# Side-chain requirements of a nanobody against a Streptococcus mutans transcriptional regulator

The target, from a transcriptional regulator of Streptococcus mutans, had the sequence: MQQLTNAQKEALDQLLSHSWRFKRDIEIRKAELNDIPNNDSNIGGGRSNVVSKQTELIIERWDSDERLKSLEAKLEALEKTLDTLDEELTKIFWLRWSRGSMNSWESIAALLGYSRSAIYNKRTRILEIFADFYGFI

The starting binder, a nanobody (VHH), had the sequence: EVQLVESGGGLVQPGGSLTLSCAASGFTGTFLIMAWYRQAPGKKRELVAFIHITGSAYYMDSVKGRFTISRDNAKNSVYLQMNSLRAEDTAVYYCAAVKKGDADLSWGQGTLVTVSS

Predicted complex (target, then binder):
Amino acid sequence: MQQLTNAQKEALDQLLSHSWRFKRDIEIRKAELNDIPNNDSNIGGGRSNVVSKQTELIIERWDSDERLKSLEAKLEALEKTLDTLDEELTKIFWLRWSRGSMNSWESIAALLGYSRSAIYNKRTRILEIFADFYGFI
Amino acid sequence: EVQLVESGGGLVQPGGSLTLSCAASGFTGTFLIMAWYRQAPGKKRELVAFIHITGSAYYMDSVKGRFTISRDNAKNSVYLQMNSLRAEDTAVYYCAAVKKGDADLSWGQGTLVTVSS
């Protein structure tokens, strides 16, 4: 397995800066897909089957939508990452990537008592864990 | 839905003290991290202090030695004891919390602290 390049680390760092809203973005996308009009003349057939067929069509839209699949993969990787992080890496994750926190790496190092090289190694470790679950590398 | 409600803000003279409290409702578990932020007029909201579920507490440099964060896990509450208050501590103070496994913070509505003669 290849090590993350600096460009990959920056891309993953930026991706995680939006991680707090992955669940919301999934719900927004589902709602967008539900608003697409049905153009199936057979929907008006049997009384009890109309709701079941509309439900099946919505589920097929969700299952085939590549944007929704991408968001769901990000959320799954995030959840597995957060379950894997120890106490120290969890504090670093929260300080860096929680909504409204967006601290610089230098500030996080100072707050937690780490050198510059130590905090960037811990950043890399978090990014490697996330990348492994996401299938990035 | 988690709700966070701050209390204890007010007007205080320089050198004075206040205790801020924050109580959570709508969540029966224990928050992984609870925190206080503040936002002065025209300024960006900034972290003041946070406390981990284990009790480990962390402070920004400008408040170290003057402020003490504590939590009561049974009540899902967090407190900020503010001593030796200065004019630059004037801000709206916000409570924040995060559950284990969540990437998003829950936020309170804020409580105003004014330090003025």

The site combined helical surfaces of the target with a loop containing S98, R99, G100 and S101. At its centre lay target W94, surrounded by binder I33, A35, Y37, L47, F50, V98 and L105. On one side, the binder's CDR2 met target E87, K91, L95, L111 and L112. On the other, CDR3 reached target S19, W20 and F93 and formed a salt bridge with target R99. Residues are numbered sequentially along each chain, without an antibody numbering scheme.

All structures and outcomes described here were computed, and none was measured. Each trial applied one or two substitutions to the best design so far, termed the parent, and was judged against it.

## Trial 1: Y58F

The predicted affinity of the Y58F variant came out behind that of the parent. In CDR2, Y58 had hydrogen-bonded to target K91 while resting against that lysine and target L111 and L112. Phenylalanine retained the ring without the hydroxyl, and the variant could not be placed on the target with confidence. This suggested that a polar partner for K91 was useful here.

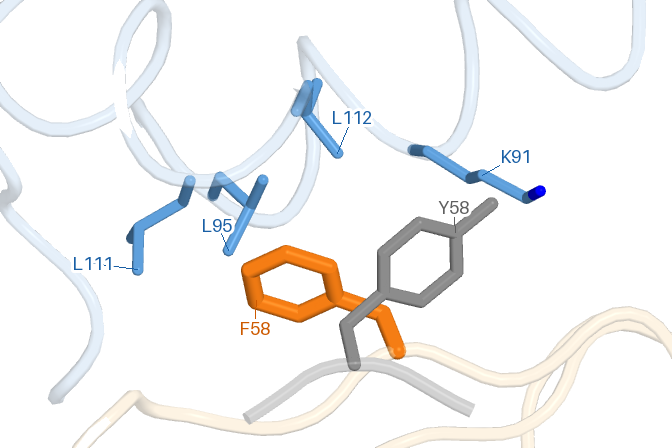
Y58F is shown with the old side chain in gray, the new one in orange and target K91, L95, L111 and L112 in blue. Only one of the repeated predictions is pictured each time, with dashes for its possible hydrogen bonds; some don't hold up in repeat predictions, and the text doesn't count them.

## Trial 2: A35D+D104Y

The computed effect of A35D+D104Y on binding was unfavorable. A35 in CDR1 had lain against target W94, and D104 in CDR3 had touched target W20 and paired with target R99. No reliable pose emerged for the variant. Burying a carboxylate beside the tryptophan or giving up the salt bridge could each have been costly, but the trial did not separate them.

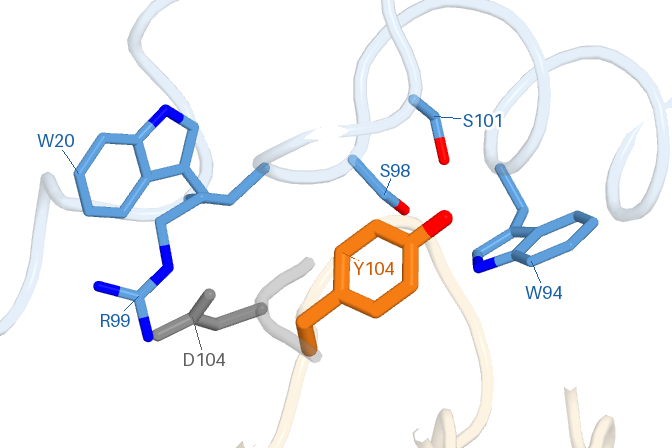
D104Y is shown near target W20, W94 and R99, with the variant laid onto the parent's pose.

## Trial 3: I33F

Following I33F, predicted affinity decreased sharply relative to the parent. I33 in CDR1 had formed part of the hydrophobic wall around target W94, and with phenylalanine there the binding mode became uncertain. Since both residues are nonpolar, the likelier problem was shape, with a larger, rigid ring occupying space that had suited a branched aliphatic chain.

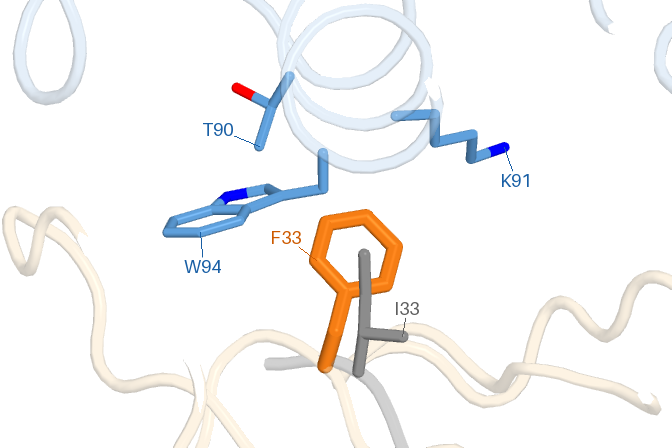
I33F is shown with target T90, K91 and W94.

## Trial 4: L32T+A103F

The modelled interaction with the target suffered greatly under L32T+A103F. L32 in CDR1 had only grazed target T90, whereas A103 in CDR3 had nestled among target S19, W20 and F93. The variant yielded no trustworthy complex. Crowding by phenylalanine in the place of a methyl group was a plausible cause, although an effect of threonine on CDR1 could not be excluded.

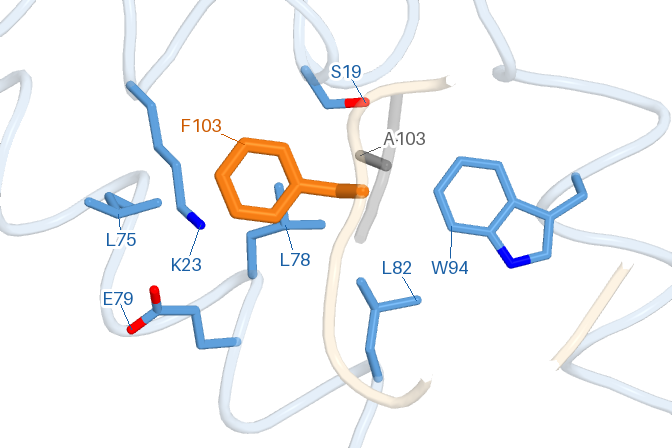
A103F is shown among target S19, K23, L78, L82 and W94.

## Trial 5: G101N

Compared with the parent, G101N was predicted to enhance affinity. The binder's G101, in CDR3, had made only glancing contact with target L82. Asparagine settled against target L82 and D83 and hydrogen-bonded to the D83 backbone. A short amide thus appeared to give the loop an extra anchor where glycine had offered no side chain. The variant became the parent.

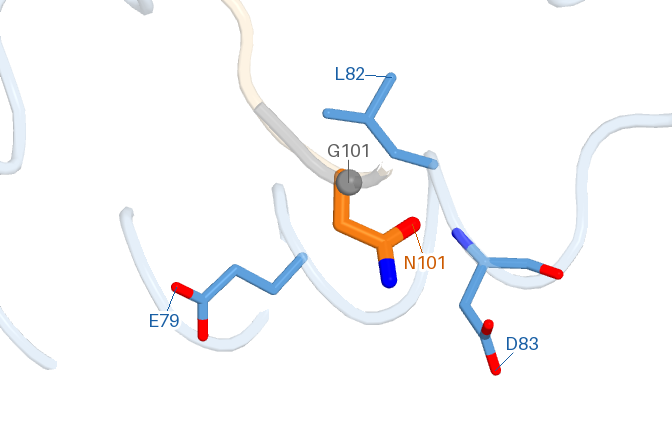
G101N is shown with target E79, L82 and D83.

## Trial 6: I33L+Y58R

The binder with I33L+Y58R was predicted to be a much weaker hit than the parent. I33 had contacted target K91 and W94, and Y58 had hydrogen-bonded to the same lysine. No dependable pose was found for the variant. Arginine would have brought a positive charge close to K91, and leucine would have shifted the branching beside W94, so either might have contributed.

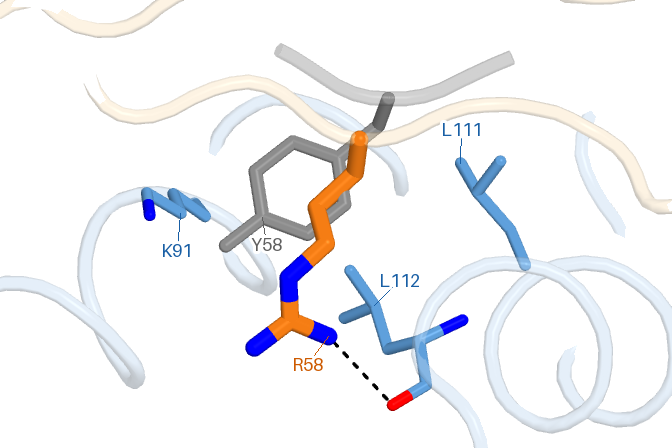
Y58R is shown with target K91, L111 and L112.

## Trial 7: Y58L+Y59F

Set against the parent, Y58L+Y59F came out behind in predicted affinity. L58 kept the hydrophobic contact with target L111 and L112 but no longer engaged target K91, while its CDR2 neighbor at position 59 merely brushed L111 before and after. Binder S56 gained hydrogen bonds to target E87 and K91, and binder D102 gained a salt bridge to target K23. These apparently did not offset the losses, which included the contacts of binder A35 and Y37 with target W94.

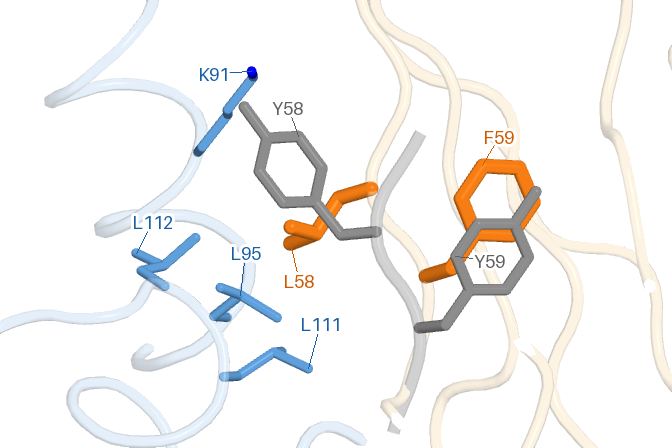
Y58L+Y59F is shown with target K91, L95, L111 and L112.

## Trial 8: H52Y+L105E

H52Y+L105E had a favorable computed effect on binding. In CDR2, Y52 lay against target E87 and K91 as histidine had. In CDR3, L105 had leaned on target W94, S98 and R99, whereas E105 hydrogen-bonded to S98 and to the backbone of target R99 and G100. Exposed loop backbone offers hydrogen bonds that leucine cannot make, which may have favored a polar residue. Although some contacts were lost, including the bond from binder T54 to target E87, both substitutions were carried forward.

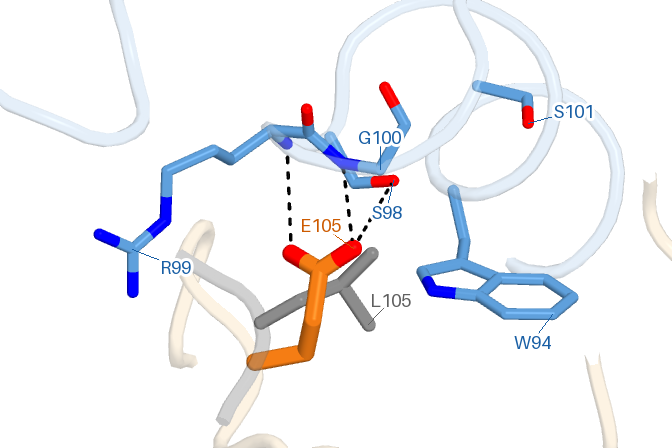
L105E is shown with target W94, S98, R99, G100 and S101.

## Trial 9: A35L+F50L

Predicted affinity fell steeply from that of the parent following A35L+F50L. F50 in CDR2 had spanned target K91, W94, L95 and L111, but L50 reached only L95. L35, though larger than alanine, held no consistent contact with the target. Both positions had therefore let go of W94, as had binder Y37, and binder D104 lost target W20 and R99. The pair seemed to have disturbed the fit around the tryptophan despite remaining hydrophobic.

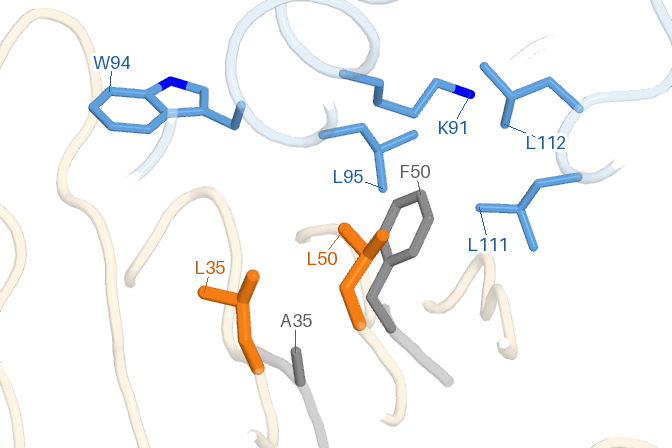
A35L+F50L is shown with target K91, W94, L95, L111 and L112.

## Trial 10: N101Q+D102N

The modelled interaction suffered severely with N101Q+D102N. In the parent, binder N101 had rested on target D83 and hydrogen-bonded to it. Glutamine, one methylene longer, only skimmed target L82 and D83, suggesting that the reach of the amide mattered. Position 102 was marginal to the interface in both designs. Binder D104 also lost target W20 and R99, so the two substitutions may have displaced more of CDR3.

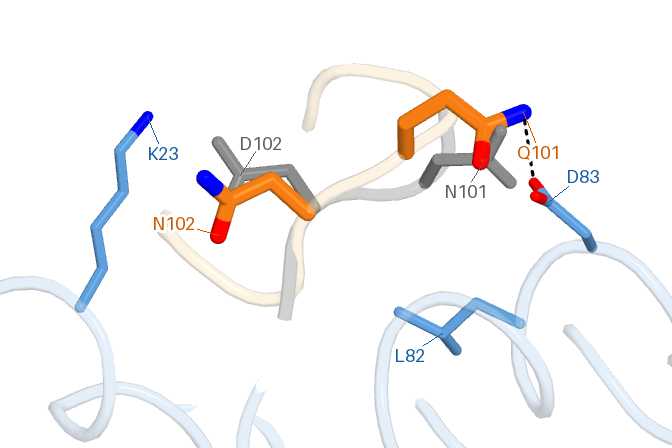
N101Q+D102N is shown with target K23, L82 and D83.

## Trial 11: Y52K+Y59H

Y52K+Y59H was predicted to reduce affinity greatly compared with the parent. Y52 had covered target E87 and K91, while Y59 had scarcely reached target L111. The variant's placement was too uncertain for new contacts to be assigned. Lysine might have paired with E87, but it also removed an aromatic surface and put like charge beside K91. The share due to Y59H remained unknown.

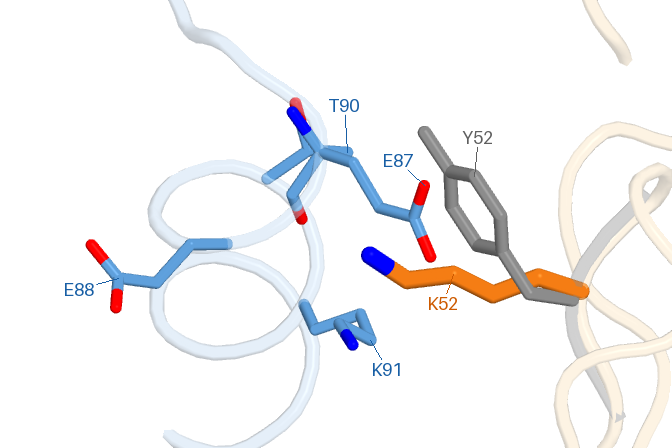
Y52K is shown near target E87, E88, T90 and K91, with the variant laid onto the parent's pose.

## Trial 12: F50T+D104K

The binder carrying F50T+D104K was a far weaker predicted hit than the parent. Threonine removed the broad ring that had joined target K91, W94, L95 and L111, and lysine reversed the charge that had paired with target R99. No convincing complex was obtained. Lost hydrophobic contact and electrostatic repulsion were both reasonable explanations.

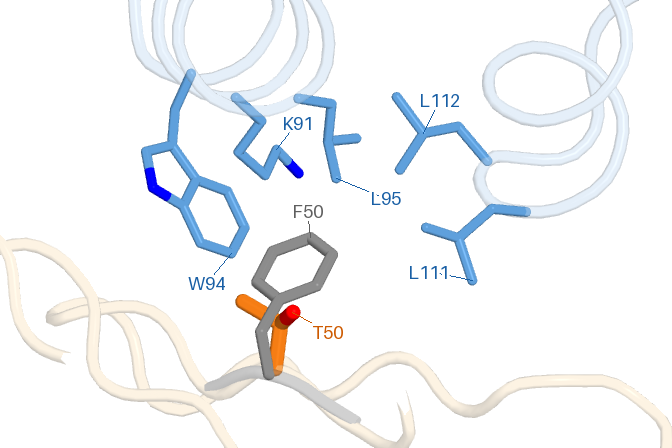
F50T is shown near target K91, W94, L95 and L111, with the variant laid onto the parent's pose.

## Trial 13: Y52H

The predicted affinity of the Y52H variant came out behind the parent's. This reversion restored the original histidine while keeping E105, and so showed that tyrosine made a contribution of its own. The contacts did not explain why: both rings lay against target E87 and K91, and binder T54 even recovered its hydrogen bond to E87.

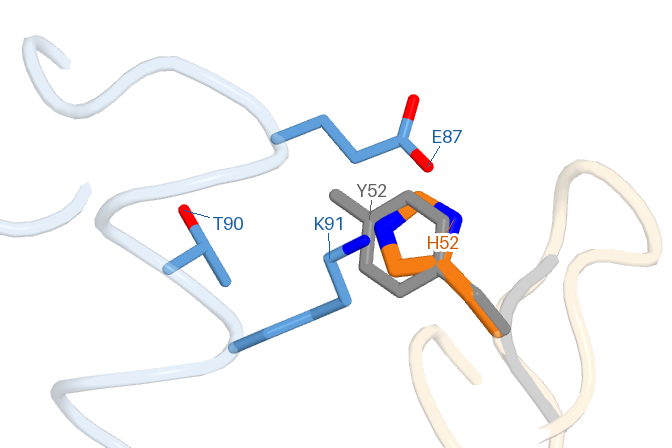
Y52H is shown with target E87, T90 and K91.

## Trial 14: F50M

For F50M, the computed effect on binding was unfavorable. Methionine retained target K91 and L95 but lost target W94 and L111, although binder L47 took up contact with the latter. Across the site, binder E105 lost its hydrogen bonds to target S98 and the R99 backbone. As a single substitution, this suggested that a flexible hydrophobic chain could not replace the flat face of phenylalanine.

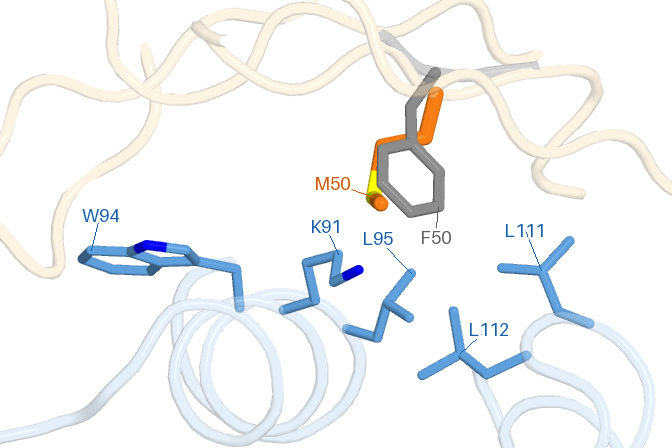
F50M is shown with target K91, W94, L95, L111 and L112.

## Trial 15: A103G

With the parent as reference, predicted affinity decreased following A103G. Binder A103 had fitted against target S19 and L78, whereas glycine only brushed target W20 and L82. Binder E105 also lost its bond to the backbone of target R99. Removing the methyl group probably left a small space unfilled and made CDR3 more flexible.

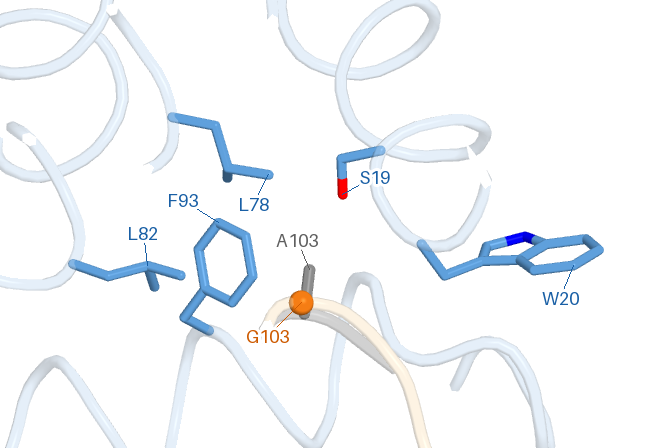
A103G is shown with target S19, W20, L78, L82 and F93.

## Trial 16: Y58D+E105Q

The modelled interaction benefited from Y58D+E105Q. D58 gave up the tyrosine's contact with target L112 but replaced the hydrogen bond to target K91 with a salt bridge. Q105 lay along target W94, S98 and R99 and hydrogen-bonded to target W94, S101 and the R99 backbone. A neutral amide can both donate and accept hydrogen bonds and is easier to bury than a carboxylate, which may have suited this position.

In the binder's framework, Y37 left W94 and bonded to target N103, while R45 bonded to the backbone of target G100. Neither substitution was tested alone, so the gain belonged to the pair, and both were carried forward.

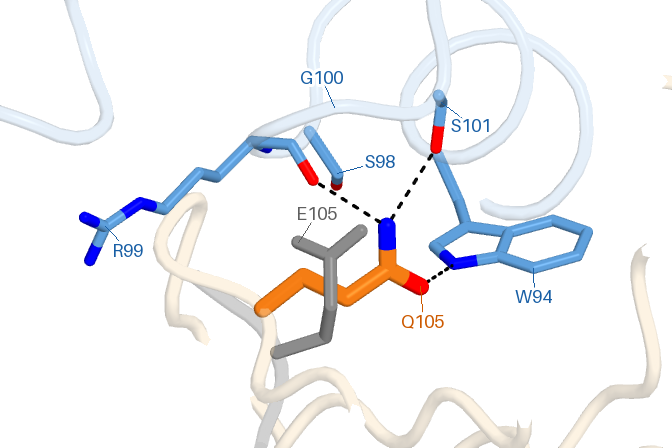
E105Q is shown with target W94, S98, R99, G100 and S101.

## Trial 17: F50I+D58E

Compared with the parent, F50I+D58E was predicted to reduce affinity substantially. I50 kept target W94 but lost target K91 and L111. E58 preserved the salt bridge to K91 and added contact with target L111 and L112, while binder N101 lost its contact with target L82 and a hydrogen bond to target D83. Loss of the ring at position 50 was the likelier cause given earlier trials, though the longer acid could also have shifted the binder.

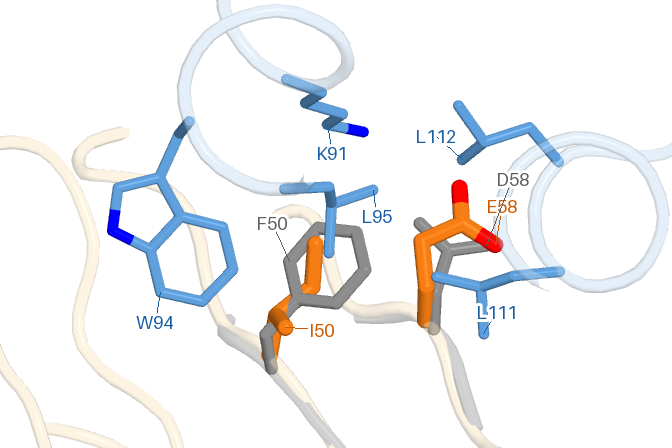
F50I+D58E is shown with target K91, W94, L95, L111 and L112.

## Trial 18: D104I

The binder with D104I was predicted to be a much weaker hit than the parent. Isoleucine exchanged the salt bridge to target R99 for nonpolar contact with target W20. Some packing was gained elsewhere, but hydrogen bonds from binder Y37, R45 and N101 to target N103, G100 and D83, respectively, disappeared. The charge pair may therefore have helped to align a wider polar network.

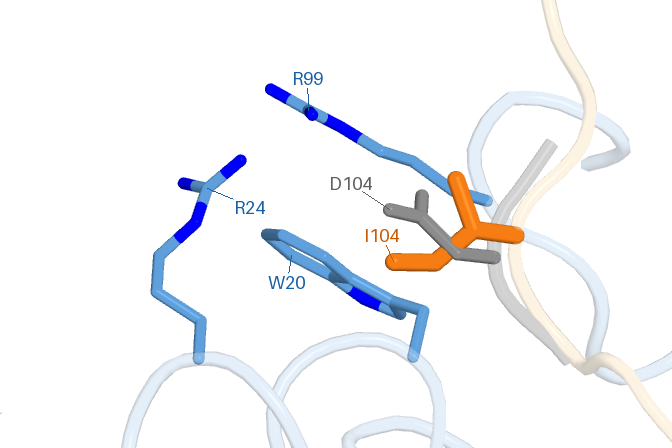
D104I is shown with target W20, R24 and R99.

## The design carrying H52Y+Y58D+G101N+L105Q

The best design overall arose in trial 16 and had the sequence: EVQLVESGGGLVQPGGSLTLSCAASGFTGTFLIMAWYRQAPGKKRELVAFIYITGSADYMDSVKGRFTISRDNAKNSVYLQMNSLRAEDTAVYYCAAVKKNDADQSWGQGTLVTVSS

Its predicted binding was far better than that of the starting nanobody, and its interface was modelled with confidence. It combined G101N from trial 5, H52Y from trial 8 and Y58D from trial 16 with glutamine at position 105, reached by way of glutamate.

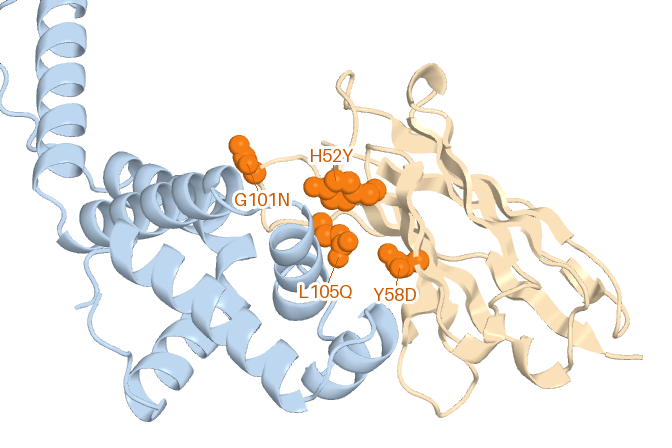
The final complex is shown with the target in pale blue, the binder in pale orange and the side chains of H52Y+Y58D+G101N+L105Q as orange spheres.

## What the predictions favored

The predictions favored a closely fitted hydrophobic core around target W94, built from binder I33, A35, F50 and V98. Every variant lacking phenylalanine at position 50 fell behind, although only methionine was tested alone. In CDR2, tyrosine was preferred to histidine at position 52, over target E87 and K91. Position 58 was best served by a polar partner for K91, with aspartate present in the best design.

In CDR3, the favored residues were asparagine at 101 to bond with target D83, alanine at 103 to fit beside target S19 and L78, aspartate at 104 to pair with target R99, and glutamine at 105 to link target W94 with the adjoining loop.

The predictions argued against extra bulk at binder positions 33, 35 and 103, glycine at 103, a longer amide at 101, positive charge near target K91 and any loss of the acid at 104. Several of these cautions rested on paired substitutions and were correspondingly less certain. Overall, this target was modelled to prefer a binder that left the nonpolar core intact and surrounded it with well-matched hydrogen bonds and salt bridges.